An antibody Fv against a VRR-NUC domain protein

The starting design is an antibody Fv whose heavy chain (HC) and light chain (LC) sit against helices, a strand and neighbouring loops of a VRR-NUC domain-containing protein from uncultured Megasphaera sp. All structures and binding effects described here are computed, not measured.

Target: MESSIEKYFKAQCEKRGWLCLKIVSPSRRGVPDRLVIRSSARMAFVELKRPSGRLSGPQKAMIKRFKEFKVEVYVIWSKEEAHALIRRWEEEG

Starting design: VH: EVQLQQSGPGLVKPSQTLSLTCAISGDSISKGDQYWNWIRQSPSRGLEWLGRTLNINPPANDYAVSVKSRITINPDTSKNQFSLQLNSVTPEDTAVYYCARERLGWANSDLGRALDVWGQGTMVTVSS VL: QAVVTQPASVSGSPGQSITISCTGTSSDVEDDYSVSWYQQHPGKAPKLIIYEDDDRPSGISYRFSGSKSGNTASLTISGLQAEDEANYYCSSAGYGFSFGGGTKVTVL

Folding the sequences together gives this model.
């Protein structure tokens, strides 16, 4: 079952023609839940947390690893933050 | 360069409302992609986060439990400002008040959940 | 919301390295909040010097470094200079911000 924030975020991406793919990585811990593809040059991983949620050690490690590769990762803690990210991406075109 | 300029009275009588304003230059509150925070500092309690606003429509506000019943933070898109109102003040509310910008807690692309730009501070004394 | 604890003071001589600890009092041993460090000179607003445990904002000297292990974050100031004399605050971010009590650094 998807959380309400995850359902909202997925719907907002799809409304804009963006792919919002669920990522399952059996061999690697801490990989973010979603990969959003807006175009060939605009892709980012997104981890969706409830407001009381925390990043685990494996998640923090993976995020830092992605930073080394210049791979964008976003952590979203509410529907409001999801909305703000969507707006930012719309303004980027 | 982003700068935060605070204004408001430095003396407030007990039971009245403390009101402060933080003007933003070099950035825009209308973007709705940052939290705008109020923090206060006193010798007895040190630094204390009070609350924040995210200017989406309608604004999303978070308040510290200790002040939640008395606090209001409002964005003002037309003036590129945000305000603090703290009702029913007592001498315990005497402090230096700061506004500060929080980039959204997006990993690896921005400053995370940190207060990267601060206003100059406003000393507010609550006294008869 | 996590509570963080710092020593009240730390001192060092010019050129030395000092370390300030910031320990969470949360019972959660493997989950923690991101830690930031702020420098505050007397009469001035705090200034962000470390975020996300160990990253420096643009313009912050490499003499400032952060680290975290378990429930303890550390700020290290190497090559201590007179201008480093200030109060240093750690903070943990969660629903909002929780600040440590601050550490006064004295340069001898």

Numbering is sequential along each chain, and residues without an HC or LC label belong to the target. HC Y35, L54, I56, A60 and L104 lie against the helix carrying E80 and E81. In the third HC loop, HC W106 rests on Y74 and L85, while HC R113 touches W77 and pairs with E81. Across the site, LC D54 and D55 form salt bridges with K64 and K67. Each mutant is compared with the parent sequence, the best design up to that point.

For binding to the target, HC I56Y + LC D55E is predicted to be detrimental. In the parent, HC I56 lies against E80 and H83, and LC D55 pairs with K67. Both replacements are longer and may fit less well, but the mutant has no reliable modelled structure to show this.

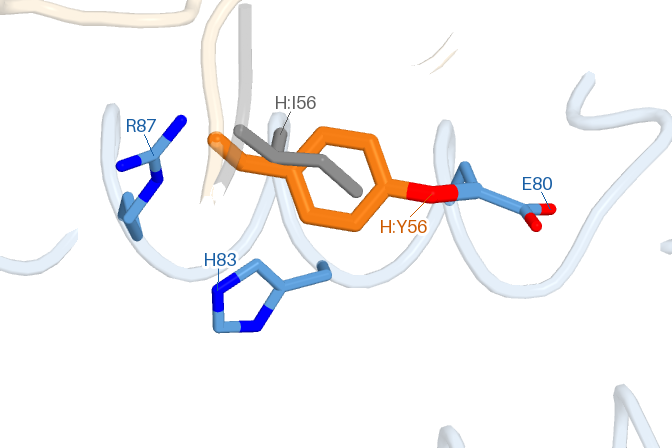
HC I56Y near E80, H83 and R87, with the old side chain gray, the new one orange and target residues blue. The close-ups each come from a single predicted structure, whose polar contacts are dashed; the text counts only contacts that most of the models share.

HC A107L + LC D31L seems to hurt predicted binding greatly. HC A107 only grazes I63, V73 and Y74, and LC D31 lies against R54. The pair adds bulk beside the target strand and removes a negative charge beside an arginine, but with the complex uncertain, neither can be singled out.

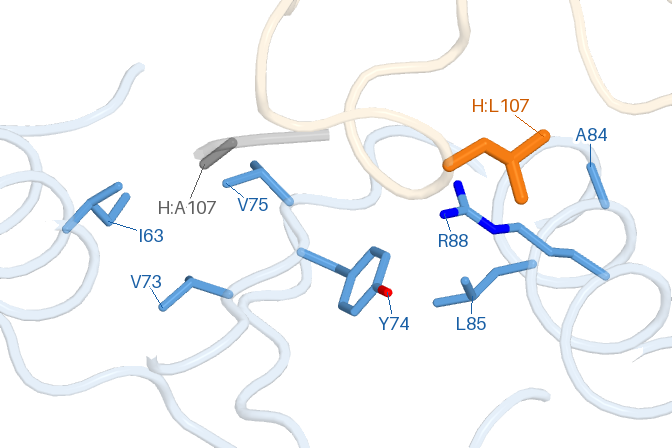
HC A107L laid onto the parent's pose, near I63, V73 and Y74.

HC G105I + HC R113A likely disfavors complex formation, by a large margin. Isoleucine adds a branched side chain where glycine skims V75, and alanine cannot reproduce the arginine's contact with W77 or its salt bridge to E81. No dependable binding arrangement emerges.

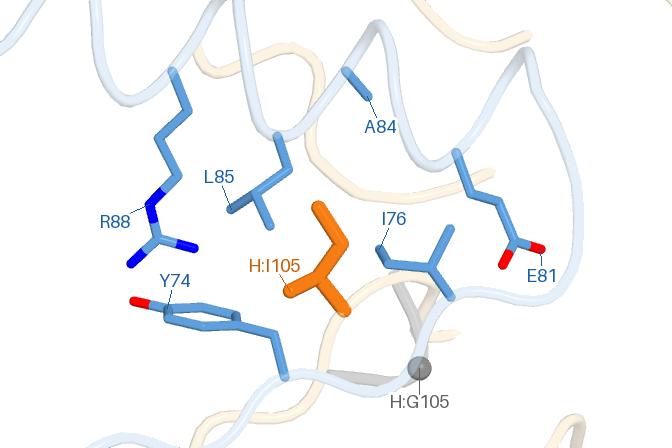
HC G105I near Y74, I76 and E81.

The computed verdict on HC W106F + LC Y95P is beneficial, and this mutant becomes the parent. The smaller ring at HC 106 moves from Y74 and L85 to I63 and V75, suitably nonpolar partners, and HC D33 gains a salt bridge with R88. LC 95, in the third LC loop, has no lasting target contact before or after, though proline could stiffen that loop. The two contributions cannot be separated.

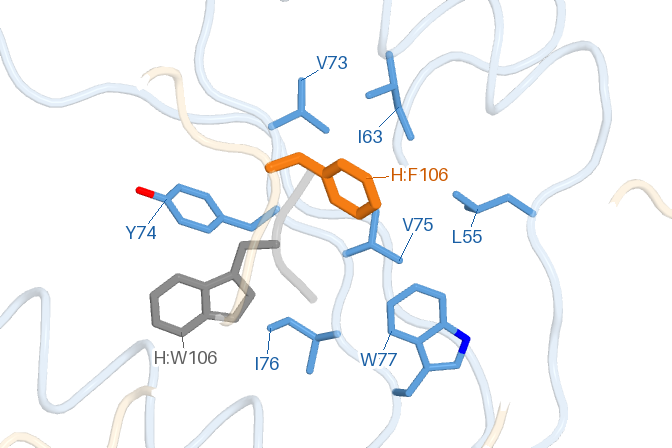
HC W106F near I63, Y74 and V75.

HC G105V + HC N108W is expected to be detrimental to binding. Valine turns a glancing contact with Y74 into a fuller one, and tryptophan lies against K67 and K70 where asparagine only brushed K70. The added contact does not explain the loss, although replacing glycine may restrict the loop's shape.

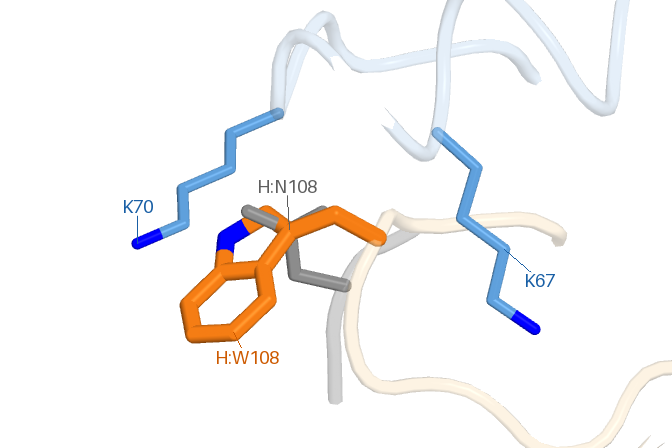
HC N108W near K67 and K70.

HC D33Q + HC I56Y appears to hurt modelled binding. In the first HC loop, glutamine exchanges the salt bridge with R88 for hydrogen bonds to R88 and the A84 backbone. Tyrosine keeps E80 and H83 but loses A84. Elsewhere, HC N108 gains contacts while LC salt bridges to K60 and K64 disappear. Lost charge pairing may outweigh the new hydrogen bonds.

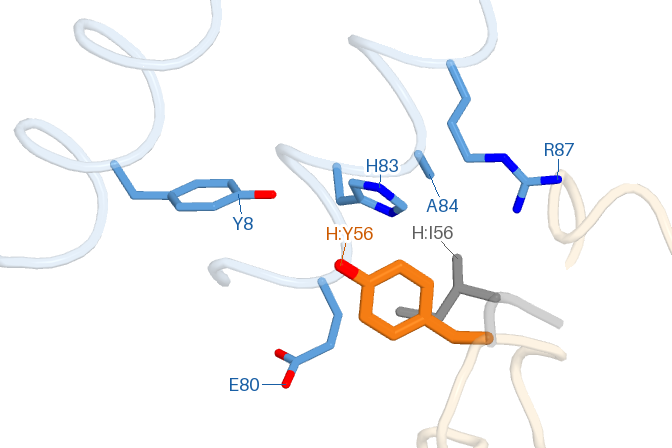
HC I56Y near E80, H83, A84 and R87.

HC Y35Q + LC D32T is predicted to disfavor complex formation strongly. In the parent, HC Y35 both rests on and hydrogen-bonds to E81, and LC D32 pairs with K60. Removing the ring and the charge together plausibly loosens the hold of both chains, and the mutant cannot be placed with confidence.

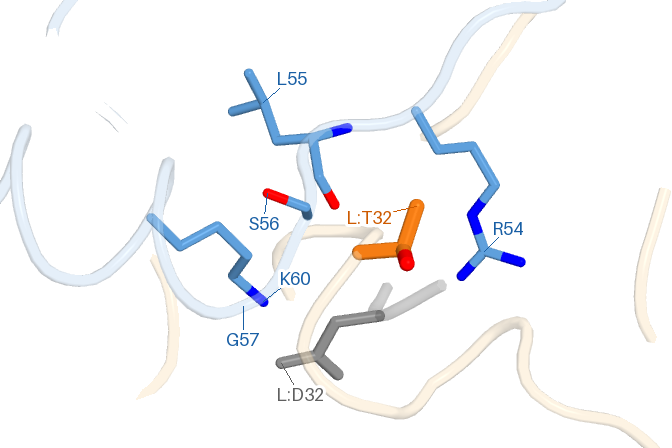
LC D32T laid onto the parent's pose, near R54 and K60.

HC Q34S + HC E102Q is judged beneficial in the prediction and is carried forward. Neither position touches the target consistently, before or after, so the effect is presumably indirect. The Fv shifts: HC R113 trades its hydrogen bond to the V75 backbone for bonds to the P51 and G53 backbones, and the LC E52 backbone bonds to K60. HC L54 leaves E81, and HC A107 leaves Y74.

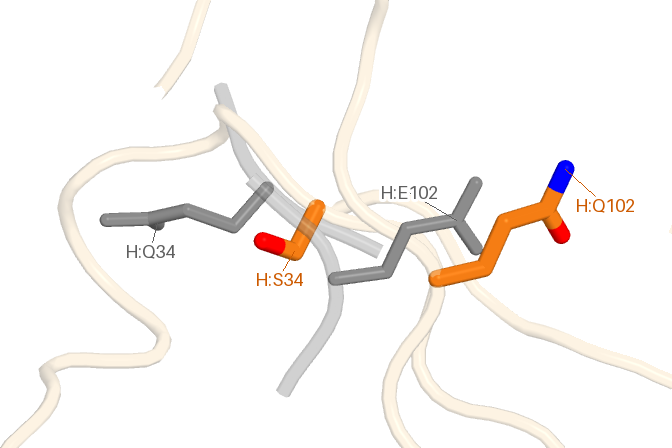
HC Q34S and HC E102Q, with no target residue close enough to be drawn.

For predicted binding, HC G32D + LC D32Y is detrimental. The new aspartate pairs with R87, where glycine only grazed A84, and the tyrosine extends from R54 along the target loop to K60. However, the Fv shifts, and HC Y35 and L104 lose their packing against E81, as does HC I56 against A84. The new contacts may come at the expense of this grip on the helix.

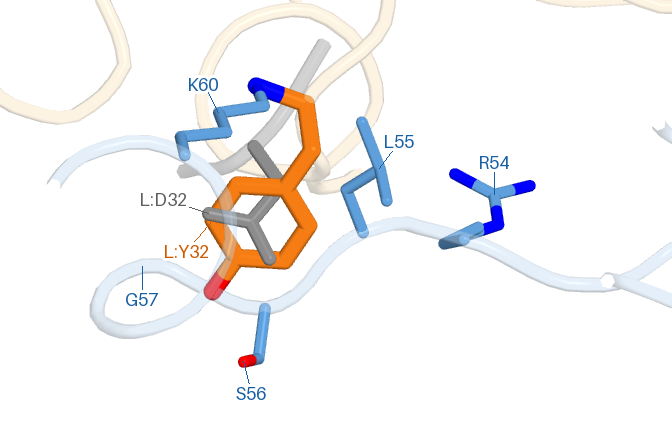
LC D32Y near R54, L55 and K60, with the parent laid onto the new pose.

HC A107I seems to hurt computed binding. Alanine just reaches R88, and isoleucine adds only a faint contact with Y74. In this parent, the larger nonpolar side chain apparently finds no snug place to sit.

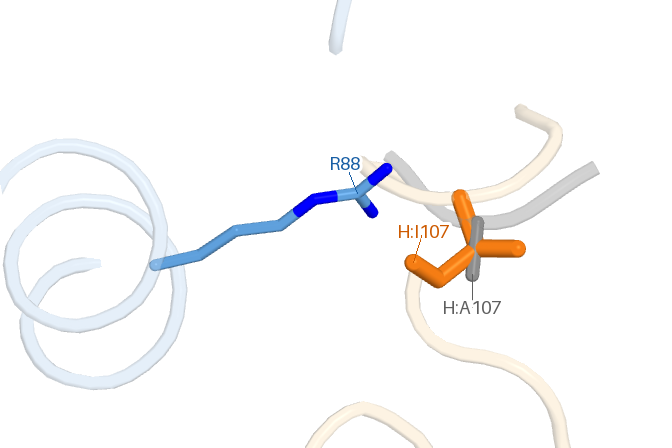
HC A107I near R88.

HC S109G likely leaves complex formation unaffected, and the parent is retained. Both residues merely brush K67, suggesting that the serine hydroxyl contributes little. A new backbone hydrogen bond between HC A107 and V73 brings no clear advantage.

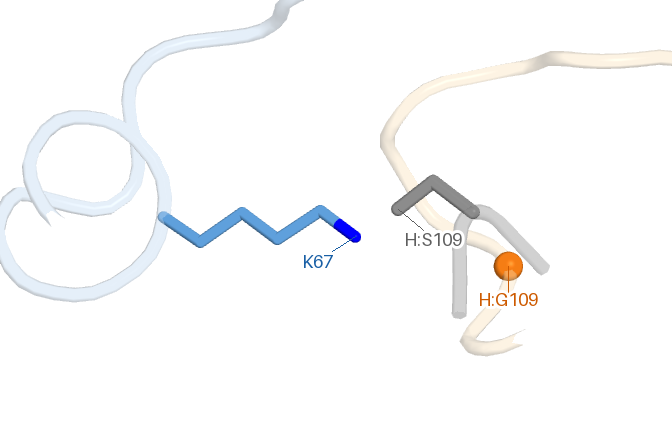
HC S109G near K67.

The modelled verdict on HC N108E is beneficial, and it enters the parent sequence. Neither asparagine nor glutamate holds a persistent target contact, so no direct interaction explains the gain. A negative charge may simply suit a surface rich in lysine and arginine.

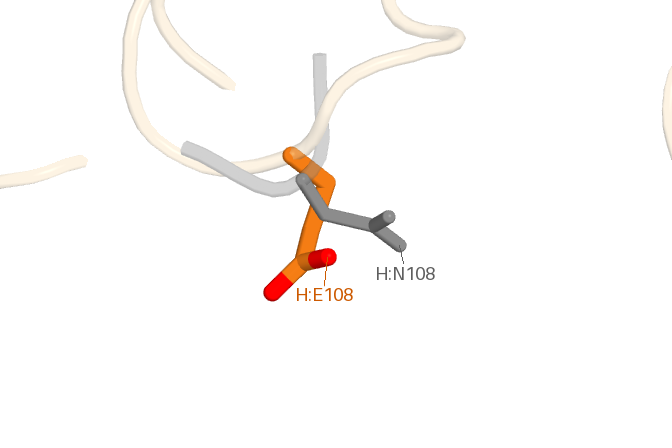
HC N108E, with no target residue close enough to be drawn.

Applied to this new parent, HC A107I is predicted to be strongly detrimental to binding. Like alanine, isoleucine only skims R88. It again adds bulk without finding a nonpolar partner, though the contacts do not explain the size of the loss.

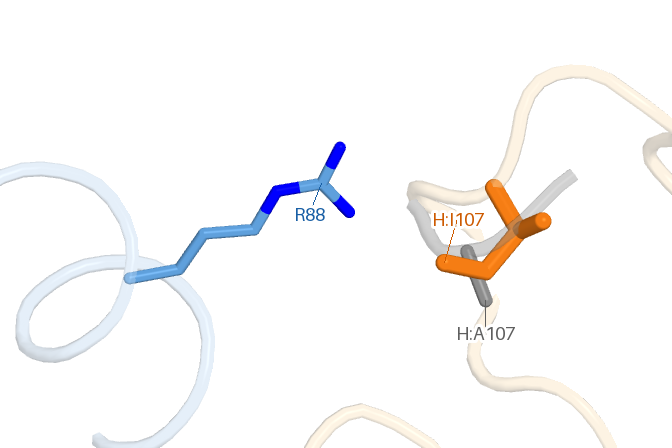
HC A107I near R88.

HC A107I + HC G112Y seems to help predicted binding, and both mutations are kept. Where glycine had no stable contact, tyrosine lies against L55 and W77 and hydrogen-bonds to K67, using both its ring and its polar character. HC I107 now settles on E72 and Y74, and HC E108 pairs with R88, although HC F106 leaves I76 and HC R113 loses its bond to G53. Since isoleucine alone is unfavorable in the same parent, the tyrosine accounts for the reversal, perhaps by reseating the loop.

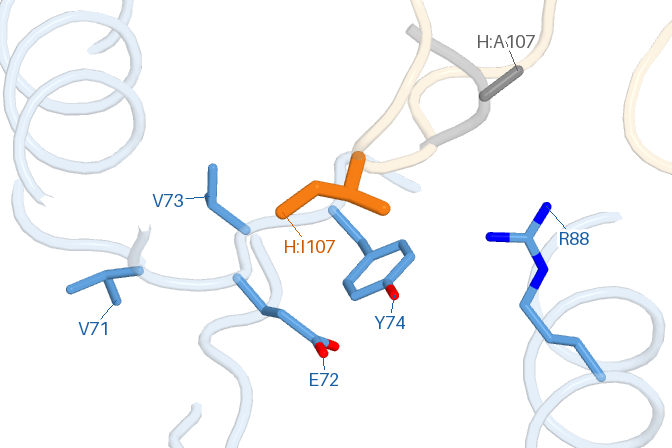
HC A107I near E72, Y74 and R88, with the parent laid onto the new pose.

HC A60T + HC I107V likely disfavors complex formation. Threonine stays against E80, as alanine does, but the shorter valine loses E72 and Y74 and only grazes R88. The salt bridge from HC E108 to R88 and the backbone bond from HC S109 to K67 also vanish. With HC Y112 present, isoleucine's reach may matter, though the threonine could share responsibility.

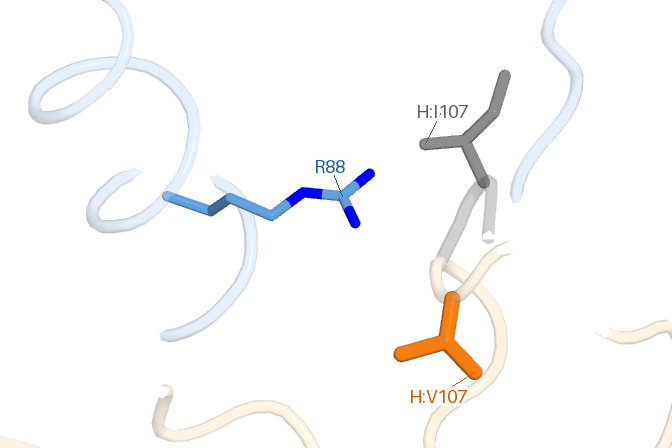
HC I107V near R88, with the parent laid onto the new pose.

The computed verdict on HC A60Y + HC R113Y is strongly detrimental. HC Y60 still touches E80. HC Y113 keeps W77 and hydrogen-bonds to it and to the G53 backbone, but lacks the arginine's charge and its bond to P51. The Fv shifts, separating HC G105 from V75, HC I107 from E72 and HC I56 from R87. Either ring may be displacing these contacts.

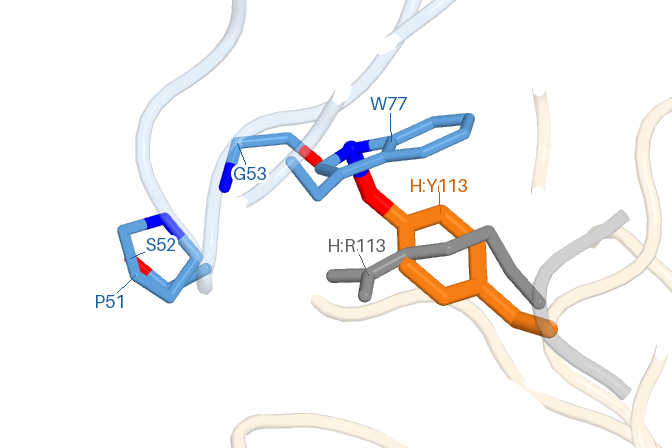
HC R113Y near P51, G53 and W77.

The best design overall carries HC Q34S + E102Q + W106F + A107I + N108E + G112Y and LC Y95P. It is predicted to bind far better than the starting design, with a confidently modelled interface.

Final design: VH: EVQLQQSGPGLVKPSQTLSLTCAISGDSISKGDSYWNWIRQSPSRGLEWLGRTLNINPPANDYAVSVKSRITINPDTSKNQFSLQLNSVTPEDTAVYYCARQRLGFIESDLYRALDVWGQGTMVTVSS VL: QAVVTQPASVSGSPGQSITISCTGTSSDVEDDYSVSWYQQHPGKAPKLIIYEDDDRPSGISYRFSGSKSGNTASLTISGLQAEDEANYYCSSAGPGFSFGGGTKVTVL

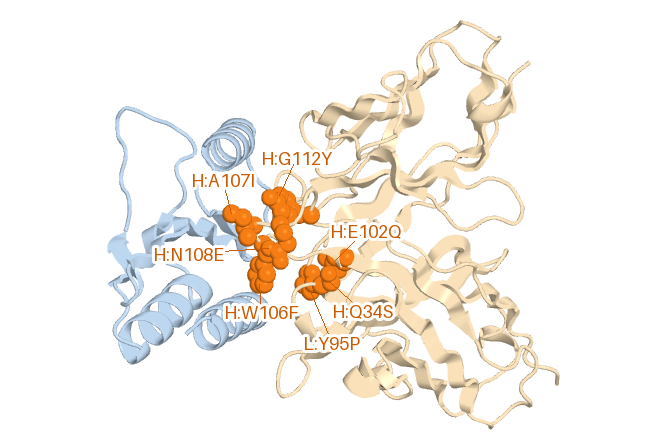
The whole final complex, with the target pale blue, the binder pale orange and side chains that differ from the start as orange spheres.

The predictions favor a third HC loop that covers the target's nonpolar patches. HC F106 rests on Y74, A84, L85 and R88, HC Y112 on L55 and W77, and HC I107 on E72 and Y74, while HC G105 bonds backbone to backbone with V75. HC R113 links W77 to the P51 backbone. The E80 helix takes the hydrogen-bonding ring of HC Y35, the aliphatic HC L54, I56 and L104, and the small HC A60. Around these, acidic side chains meet the target's basic ones: HC D33 and E108 at R88, LC D32 at R50, and LC D54 and D55 at K60, with the latter also reaching K64.

The predictions argue against enlarging HC 107 without HC Y112. More tentatively, because these mutations occur only in pairs, they discourage bulkier residues at HC 56, 60 and 105, replacement of HC Y35 or R113, and loss of the aspartates at HC 33 and LC 32. Added contacts are not favored in themselves, particularly when they displace those already holding the helix and strand.